Shaping a minibinder against a HEAT repeat protein

The target is a HEAT repeat-containing protein from Rhodospirillales, or possibly one domain of it. The site is an almost entirely helical surface that mixes alanines and aromatic side chains with charged residues, many of them basic.

Target sequence: MNRADIAAALAAFDGKHKDVLESLAARLTPDARLVRQLCDLSGQEDGKLSAAATWLLKRFQEDGLTFSEKQSEALLDLLDHAAHGEAHWETRLHLLQMLPGLTLPESRKAALLRLFKSQGYLGDPNRFVRAWSYNALAALAARFTELRGEVARLLEAGQGDEAAAVRARLRNIVKQAPWARGG

The starting design is a helical minibinder of 72 residues: MSKFKKMTIKEILEYFDKQIEKVEEKFDKELEEMEKSGDQSEAGFNKAEKRFEKEKSKVRLKMIKVLAKRSQ

In silico complex, binder last:
Amino acid sequence: MNRADIAAALAAFDGKHKDVLESLAARLTPDARLVRQLCDLSGQEDGKLSAAATWLLKRFQEDGLTFSEKQSEALLDLLDHAAHGEAHWETRLHLLQMLPGLTLPESRKAALLRLFKSQGYLGDPNRFVRAWSYNALAALAARFTELRGEVARLLEAGQGDEAAAVRARLRNIVKQAPWARGG
Amino acid sequence: MSKFKKMTIKEILEYFDKQIEKVEEKFDKELEEMEKSGDQSEAGFNKAEKRFEKEKSKVRLKMIKVLAKRSQ
Repeated sequence: MNRADIAAALAAFDGKHKDVLESLAARLTPDARLVRQLCDLSGQEDGKLSAAATWLLKRFQEDGLTFSEKQSEALLDLLDHAAHGEAHWETRLHLLQMLPGLTLPESRKAALLRLFKSQGYLGDPNRFVRAWSYNALAALAARFTELRGEVARLLEAGQGDEAAAVRARLRNIVKQAPWARGG
Repeated sequence: MSKFKKMTIKEILEYFDKQIEKVEEKFDKELEEMEKSGDQSEAGFNKAEKRFEKEKSKVRLKMIKVLAKRSQ
């Protein structure tokens, strides 16, 4: 996928954000201003534009972008925002997929645990949101070892999920996290 | 491509949502078959997931190109 295709697609969604699209098309690696603008789009718009903006942020991370502590905090705020209102499920999915690569400050430990257990994440009707919510909980417990007992219990309870995609991801998580294997 | 000329933006988005759903359902079926056959290997899952993500990306890229033709 080339820069011109990305810029044209985002312009088709919203002409009033043309400067963001031109900045993307002009750069191989996004700068802090572009990341901030995409975060703003993700927070101000629910639906397909928010999903597209978070998809781009995820793609930049996959292509080697490391988010700063400040950018990580903005993305964690978006995770909280996306759990409420009419946010598109793909917005939640993309943010969950980015989460393991974020800086996770201890001050957010308890709030993130509550958030991922919530209706917008583990309670989500979409199986991919649930599957990646378990992945996010595992990442949280890898960072904050005192959560491992509770997270292991949640992972075990998830093995009964109706969706094969959830069950398969949980088996993969448990294989990669020795502390999550029950005894 | 020519069928998209007659569709609204909303209809185009809904069309590609349905294409994504088909890719997701195919992935679900693949994982169910692997589970029934006793194939729970990490390598098998990773390979199936990689194919799934690649197919989803192809659908999204096609959607982007279609939408780009509708804009100036």

Every structure and outcome here is computed, from predicted complexes scored at the interface, and none is measured. Each candidate is made from the best design so far, the current lead, and compared with it.

We begin with Q40->R/F52->V/L67->I. The binder's loop residue Q40 lies against target R171 and makes a backbone hydrogen bond to K175, while F52 and L67 meet target F128 and F13, respectively. Predicted affinity decreases sharply. The complex cannot be modelled reliably, so we cannot tell which edit is responsible.

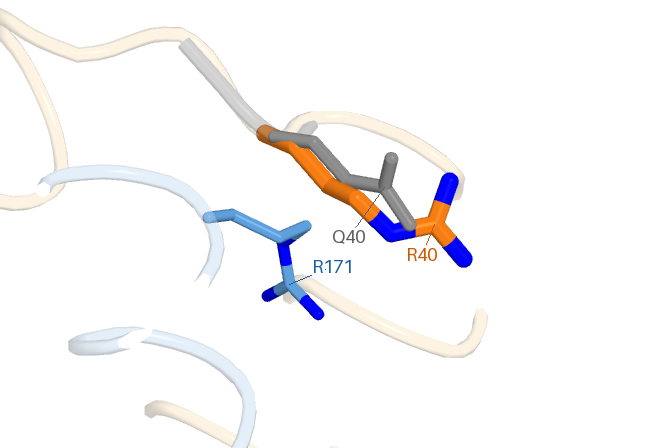
Q40->R, overlaid on the earlier pose near target R171, with the old side chain gray, the new one orange and target residues blue. Only one of the repeated predictions is pictured each time, with dashes for its possible hydrogen bonds; the description keeps to bonds found in a majority of the models.

Next comes L31->A, where the binder's leucine covers target A164, A165 and A168. Predicted binding is much weaker. Alanine reaches only A164, the pose shifts, and the binder loses its salt bridge to target K48 and its F52 contact with target F128. A patch of such small residues probably needs the binder to supply the bulk.

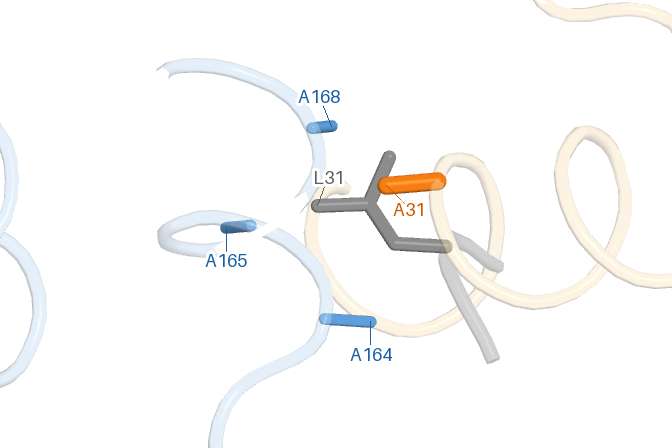
L31->A beside target A164, A165 and A168.

E49->L replaces a binder glutamate that forms a salt bridge with target R169. This candidate is far inferior by the score. The binder adopts a different pose, with the leucine against target L93 and F128, which suggests that the charge pair helps hold it in position.

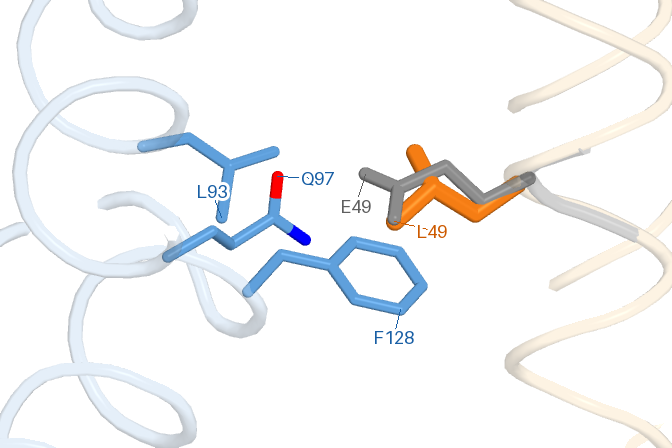
E49->L with target L93, Q97 and F128, the earlier binder overlaid on the candidate's pose.

E49->D shortens that same partner of target R169 by one carbon. Predicted affinity increases, and this becomes the current lead. The salt bridge survives. A shorter acid may give up less freedom in forming it, though the contacts alone do not explain the gain.

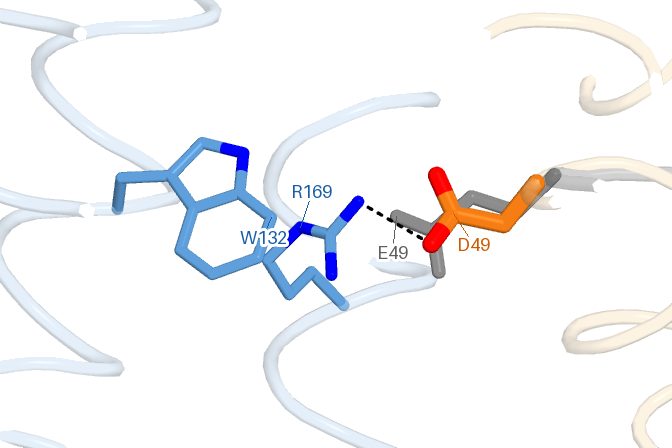
E49->D beside target W132 and R169.

With E24->M we turn to a binder glutamate resting against target W89 and F128. The result is a poorer predicted binder. Methionine touches both rings too, but binder F52 loses target F128, and other small contacts slip away. A more hydrophobic side chain seems to add little here and may disturb the neighbouring fit.

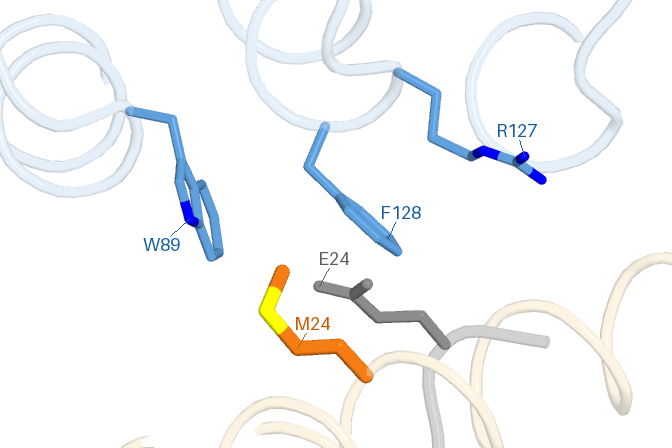
E24->M among target W89, R127 and F128.

L67->I now appears alone, at a binder position that only grazes target A12 in the current lead. The edit is predicted to be tolerated, and the lead stays. Isoleucine meets target A12 and F13 with no clear benefit. This hints that the opening candidate's trouble came from its other edits.

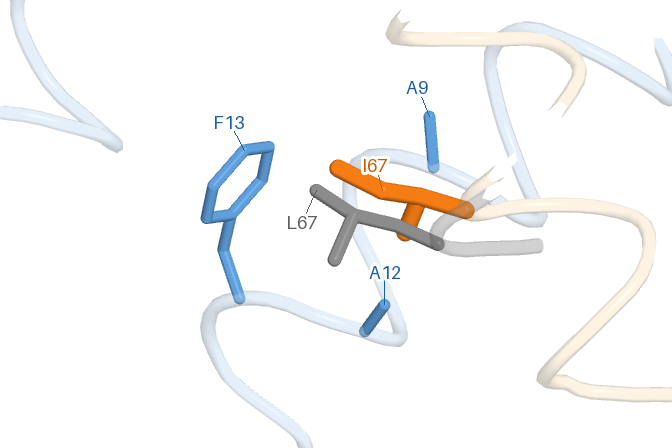
L67->I near target A9, A12 and F13.

E32->M alters a binder residue that just brushes target A164. It is predicted to be severely damaging, and no dependable pose emerges. So faint a contact does not explain so large an effect.

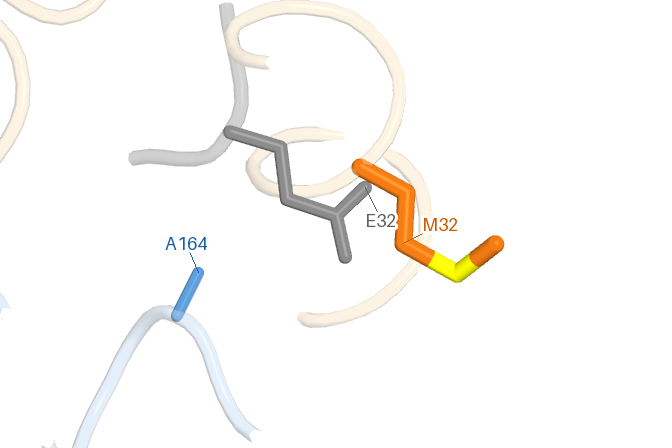
E32->M next to target A164.

L31->P returns to the binder leucine over target A164, A165 and A168. Predicted affinity decreases steeply, and the binder's placement becomes uncertain. Proline lacks leucine's reach and a backbone hydrogen bond donor, so it probably both uncovers the patch and distorts the second helix.

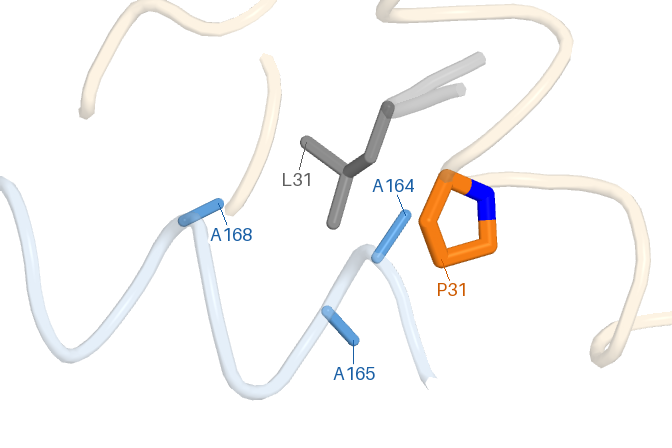
L31->P with target A164, A165 and A168.

In F45->H, the binder ring being replaced lies across target A168, R169 and N172. Predicted binding is far weaker. Histidine keeps the same neighbours, although binder L13 loses touch with target K48. The smaller, more polar ring is probably a poorer cover for this surface.

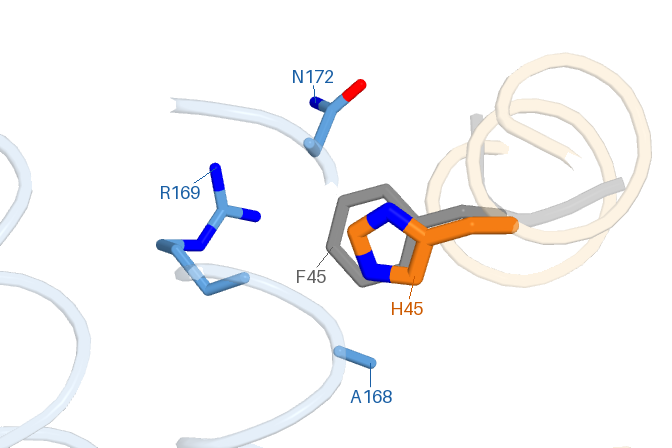
F45->H against target A168, R169 and N172.

Now consider E32->T/E53->W/I64->W. Binder E32 skims target A164, E53 skims target K58 and Q97, and I64 sits against target D5, A9 and W55. The combination is a much poorer predicted binder. T32 still hardly engages, W53 reaches target L93 and W132, and W64 lodges among target F13, A52, W55 and L56. The large rings may crowd the interface, but no single edit can be blamed.

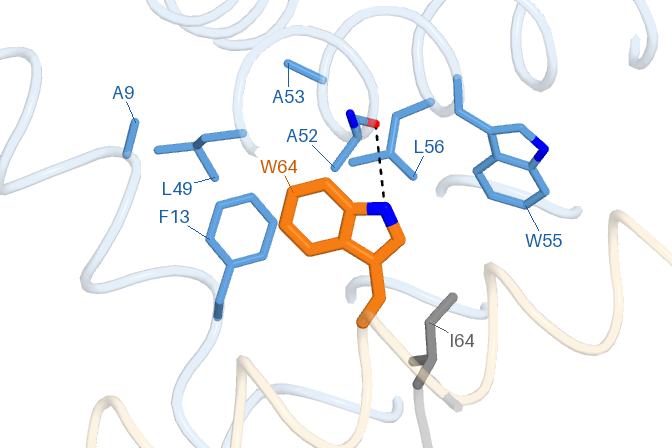
I64->W surrounded by target residues including F13, A52, W55 and L56.

Q40->W revisits the binder loop beside target R171 and K175. The score is essentially unchanged, so the lead stands. Tryptophan spreads over target A168, R171 and N172, but the backbone hydrogen bond disappears and the pose shifts. The gains and losses appear to cancel.

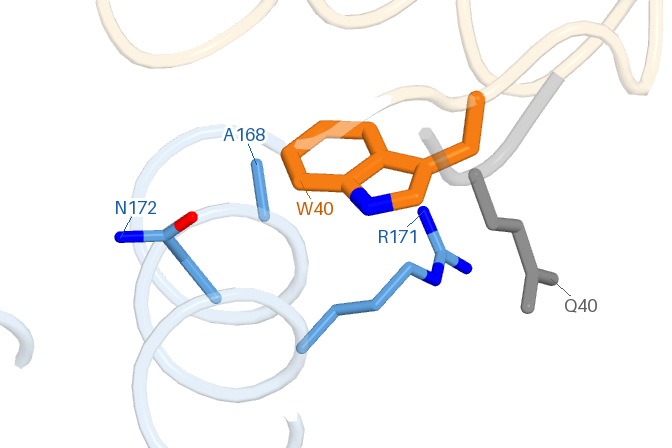
Q40->W beside target A168, R171 and N172.

The next candidate is L13->I/S57->D/I64->L. Binder L13 touches target K48, S57 has no consistent partner, and I64 meets target D5, A9 and W55. It is superior by the score, and all three edits enter the current lead. I13 keeps target K48, and L64 keeps target W55. D57 lies against W55, hydrogen bonds to it and forms a salt bridge with target R59, despite the like charge of target E62 nearby. These new interactions are a plausible source of the gain, but no candidate isolates them.

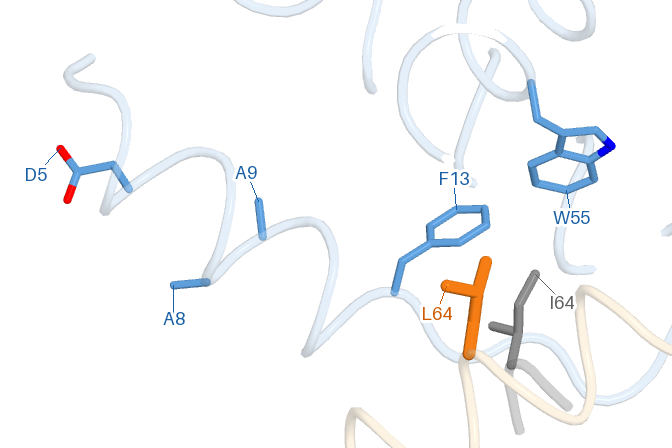
I64->L near target D5, A8, A9, F13 and W55.

R60->V changes a binder arginine that leans on target W55 and pairs with target E90, while sitting near the like charge of target K58. Predicted binding is considerably weaker. Valine finds no lasting contact, and the binder takes another pose. It is probably too short to reach either former partner.

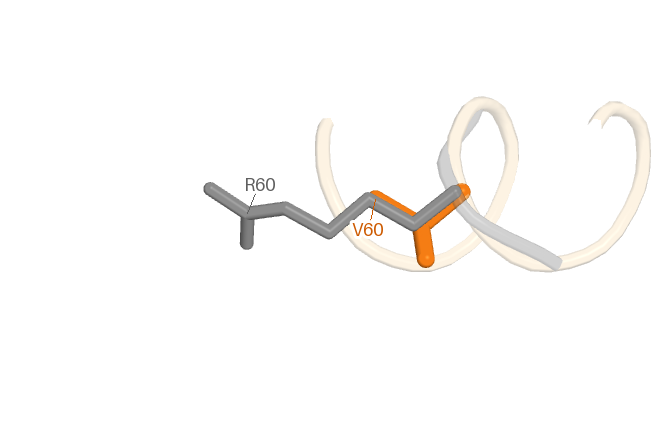
R60->V, with the earlier binder overlaid on the candidate's pose.

E42->I replaces the binder glutamate that hydrogen bonds to target Q176. The edit is predicted to be neutral and is not kept. Isoleucine rests against target K175 and Q176, apparently trading a polar contact for a comparable nonpolar one.

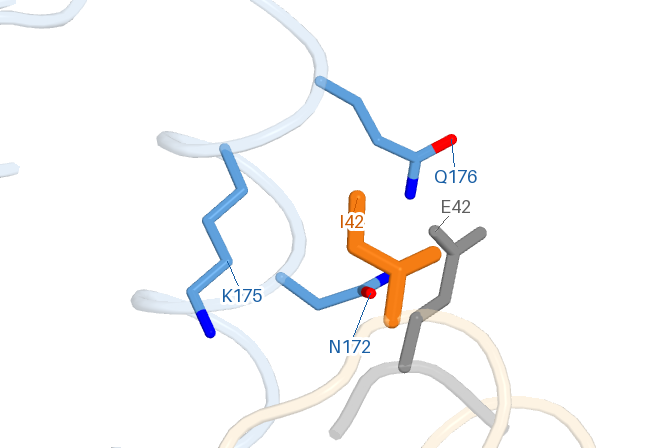
E42->I near target N172, K175 and Q176.

Nearby, N46->T changes the binder's hydrogen bond partner for target N172. Predicted affinity holds about level, and the lead is retained. Threonine scarcely reaches N172, so that bond seems to contribute little.

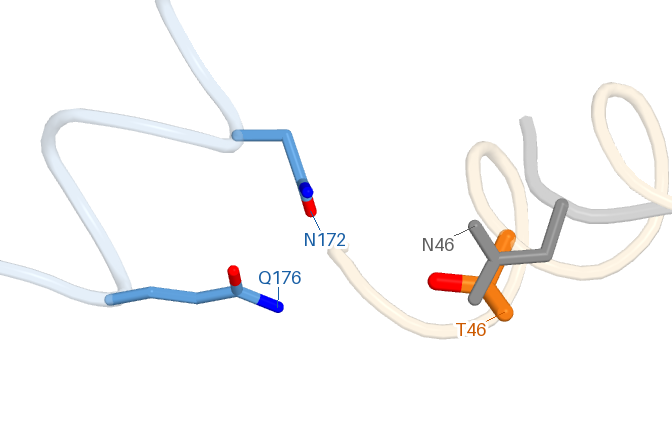
N46->T beside target N172 and Q176.

R60->W takes us back to the binder arginine beside target W55, E90 and K58. This edit is predicted to be advantageous and joins the current lead. Tryptophan fits among target K48, A51, A52, W55, E90 and H94 and hydrogen bonds to E90, while binder M63 gains contact with target K48. The broad ring probably fills this pocket better than arginine and avoids repulsion from K58. Alongside the valine result, this suggests that reach and bulk matter more here than positive charge.

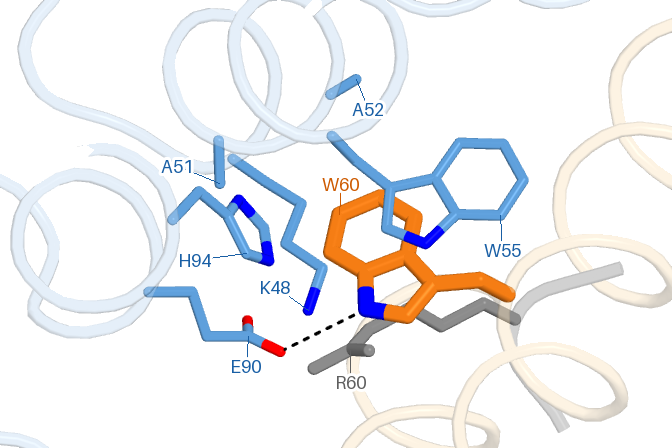
R60->W among target K48, A51, A52, W55, E90 and H94.

Then we have E42->Y/D57->Y/L67->F. Binder E42 hydrogen bonds to target Q176, D57 engages target W55 and now pairs with both K58 and R59, and L67 lies on target A9, A12 and F13. The candidate is markedly inferior by the score, and no trustworthy complex is predicted. Losing the aspartate's salt bridges could contribute, as could crowding by the rings, but the effects cannot be separated.

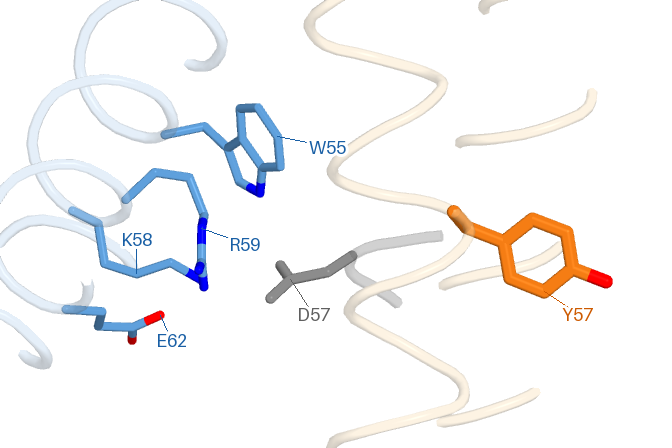
D57->Y, overlaid on the earlier pose near target W55, K58, R59 and E62.

The best design overall carries L13->I/E49->D/S57->D/R60->W/I64->L. It is a far better predicted binder than the start, and its interface is modelled with confidence.

Final sequence: MSKFKKMTIKEIIEYFDKQIEKVEEKFDKELEEMEKSGDQSEAGFNKADKRFEKEKDKVWLKMLKVLAKRSQ

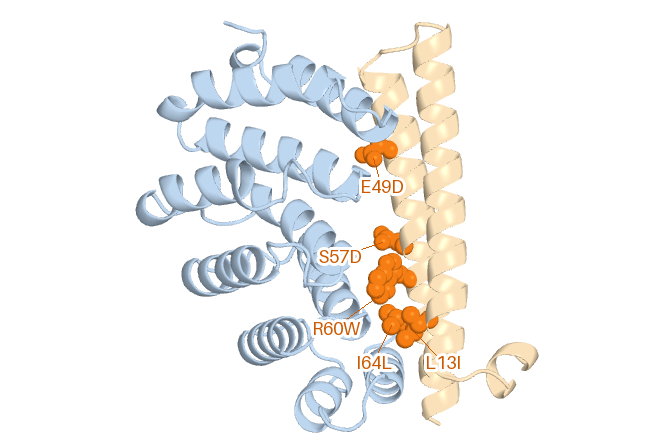
The whole final complex, with the target pale blue, the binder pale orange and the side chains that differ from the start as orange spheres.

So what does this target want? The predictions favor well-fitted nonpolar anchors on the binder: leucine at 31 over target A164, A165 and A168, phenylalanine at 45 across target A168, R169 and N172, and tryptophan at 60 between target W55 and E90. Binder E24, F27 and F52 gather around target F128, and I13, L64 and L67 line the surface around target A9, F13 and K48, although most of these are not tested alone.

The predictions also favor acids facing the target's basic residues, most clearly aspartate at binder 49 opposite target R169. Binder D57 opposite target K58 and R59 fits that pattern on less direct evidence, as do the untested salt bridges from binder D17, D28 and E35. Binder positions 40, 42, 46 and 67 each accept a substitution with little predicted effect.

The changes to avoid, by these predictions, are shrinking the anchors, making position 45 more polar, putting proline at 31, removing the acid at 49, and swapping binder E24 or E32 for methionine. Extra bulk is favored at 60, where a pocket receives it, while both candidates that add several aromatic rings at once fare much worse.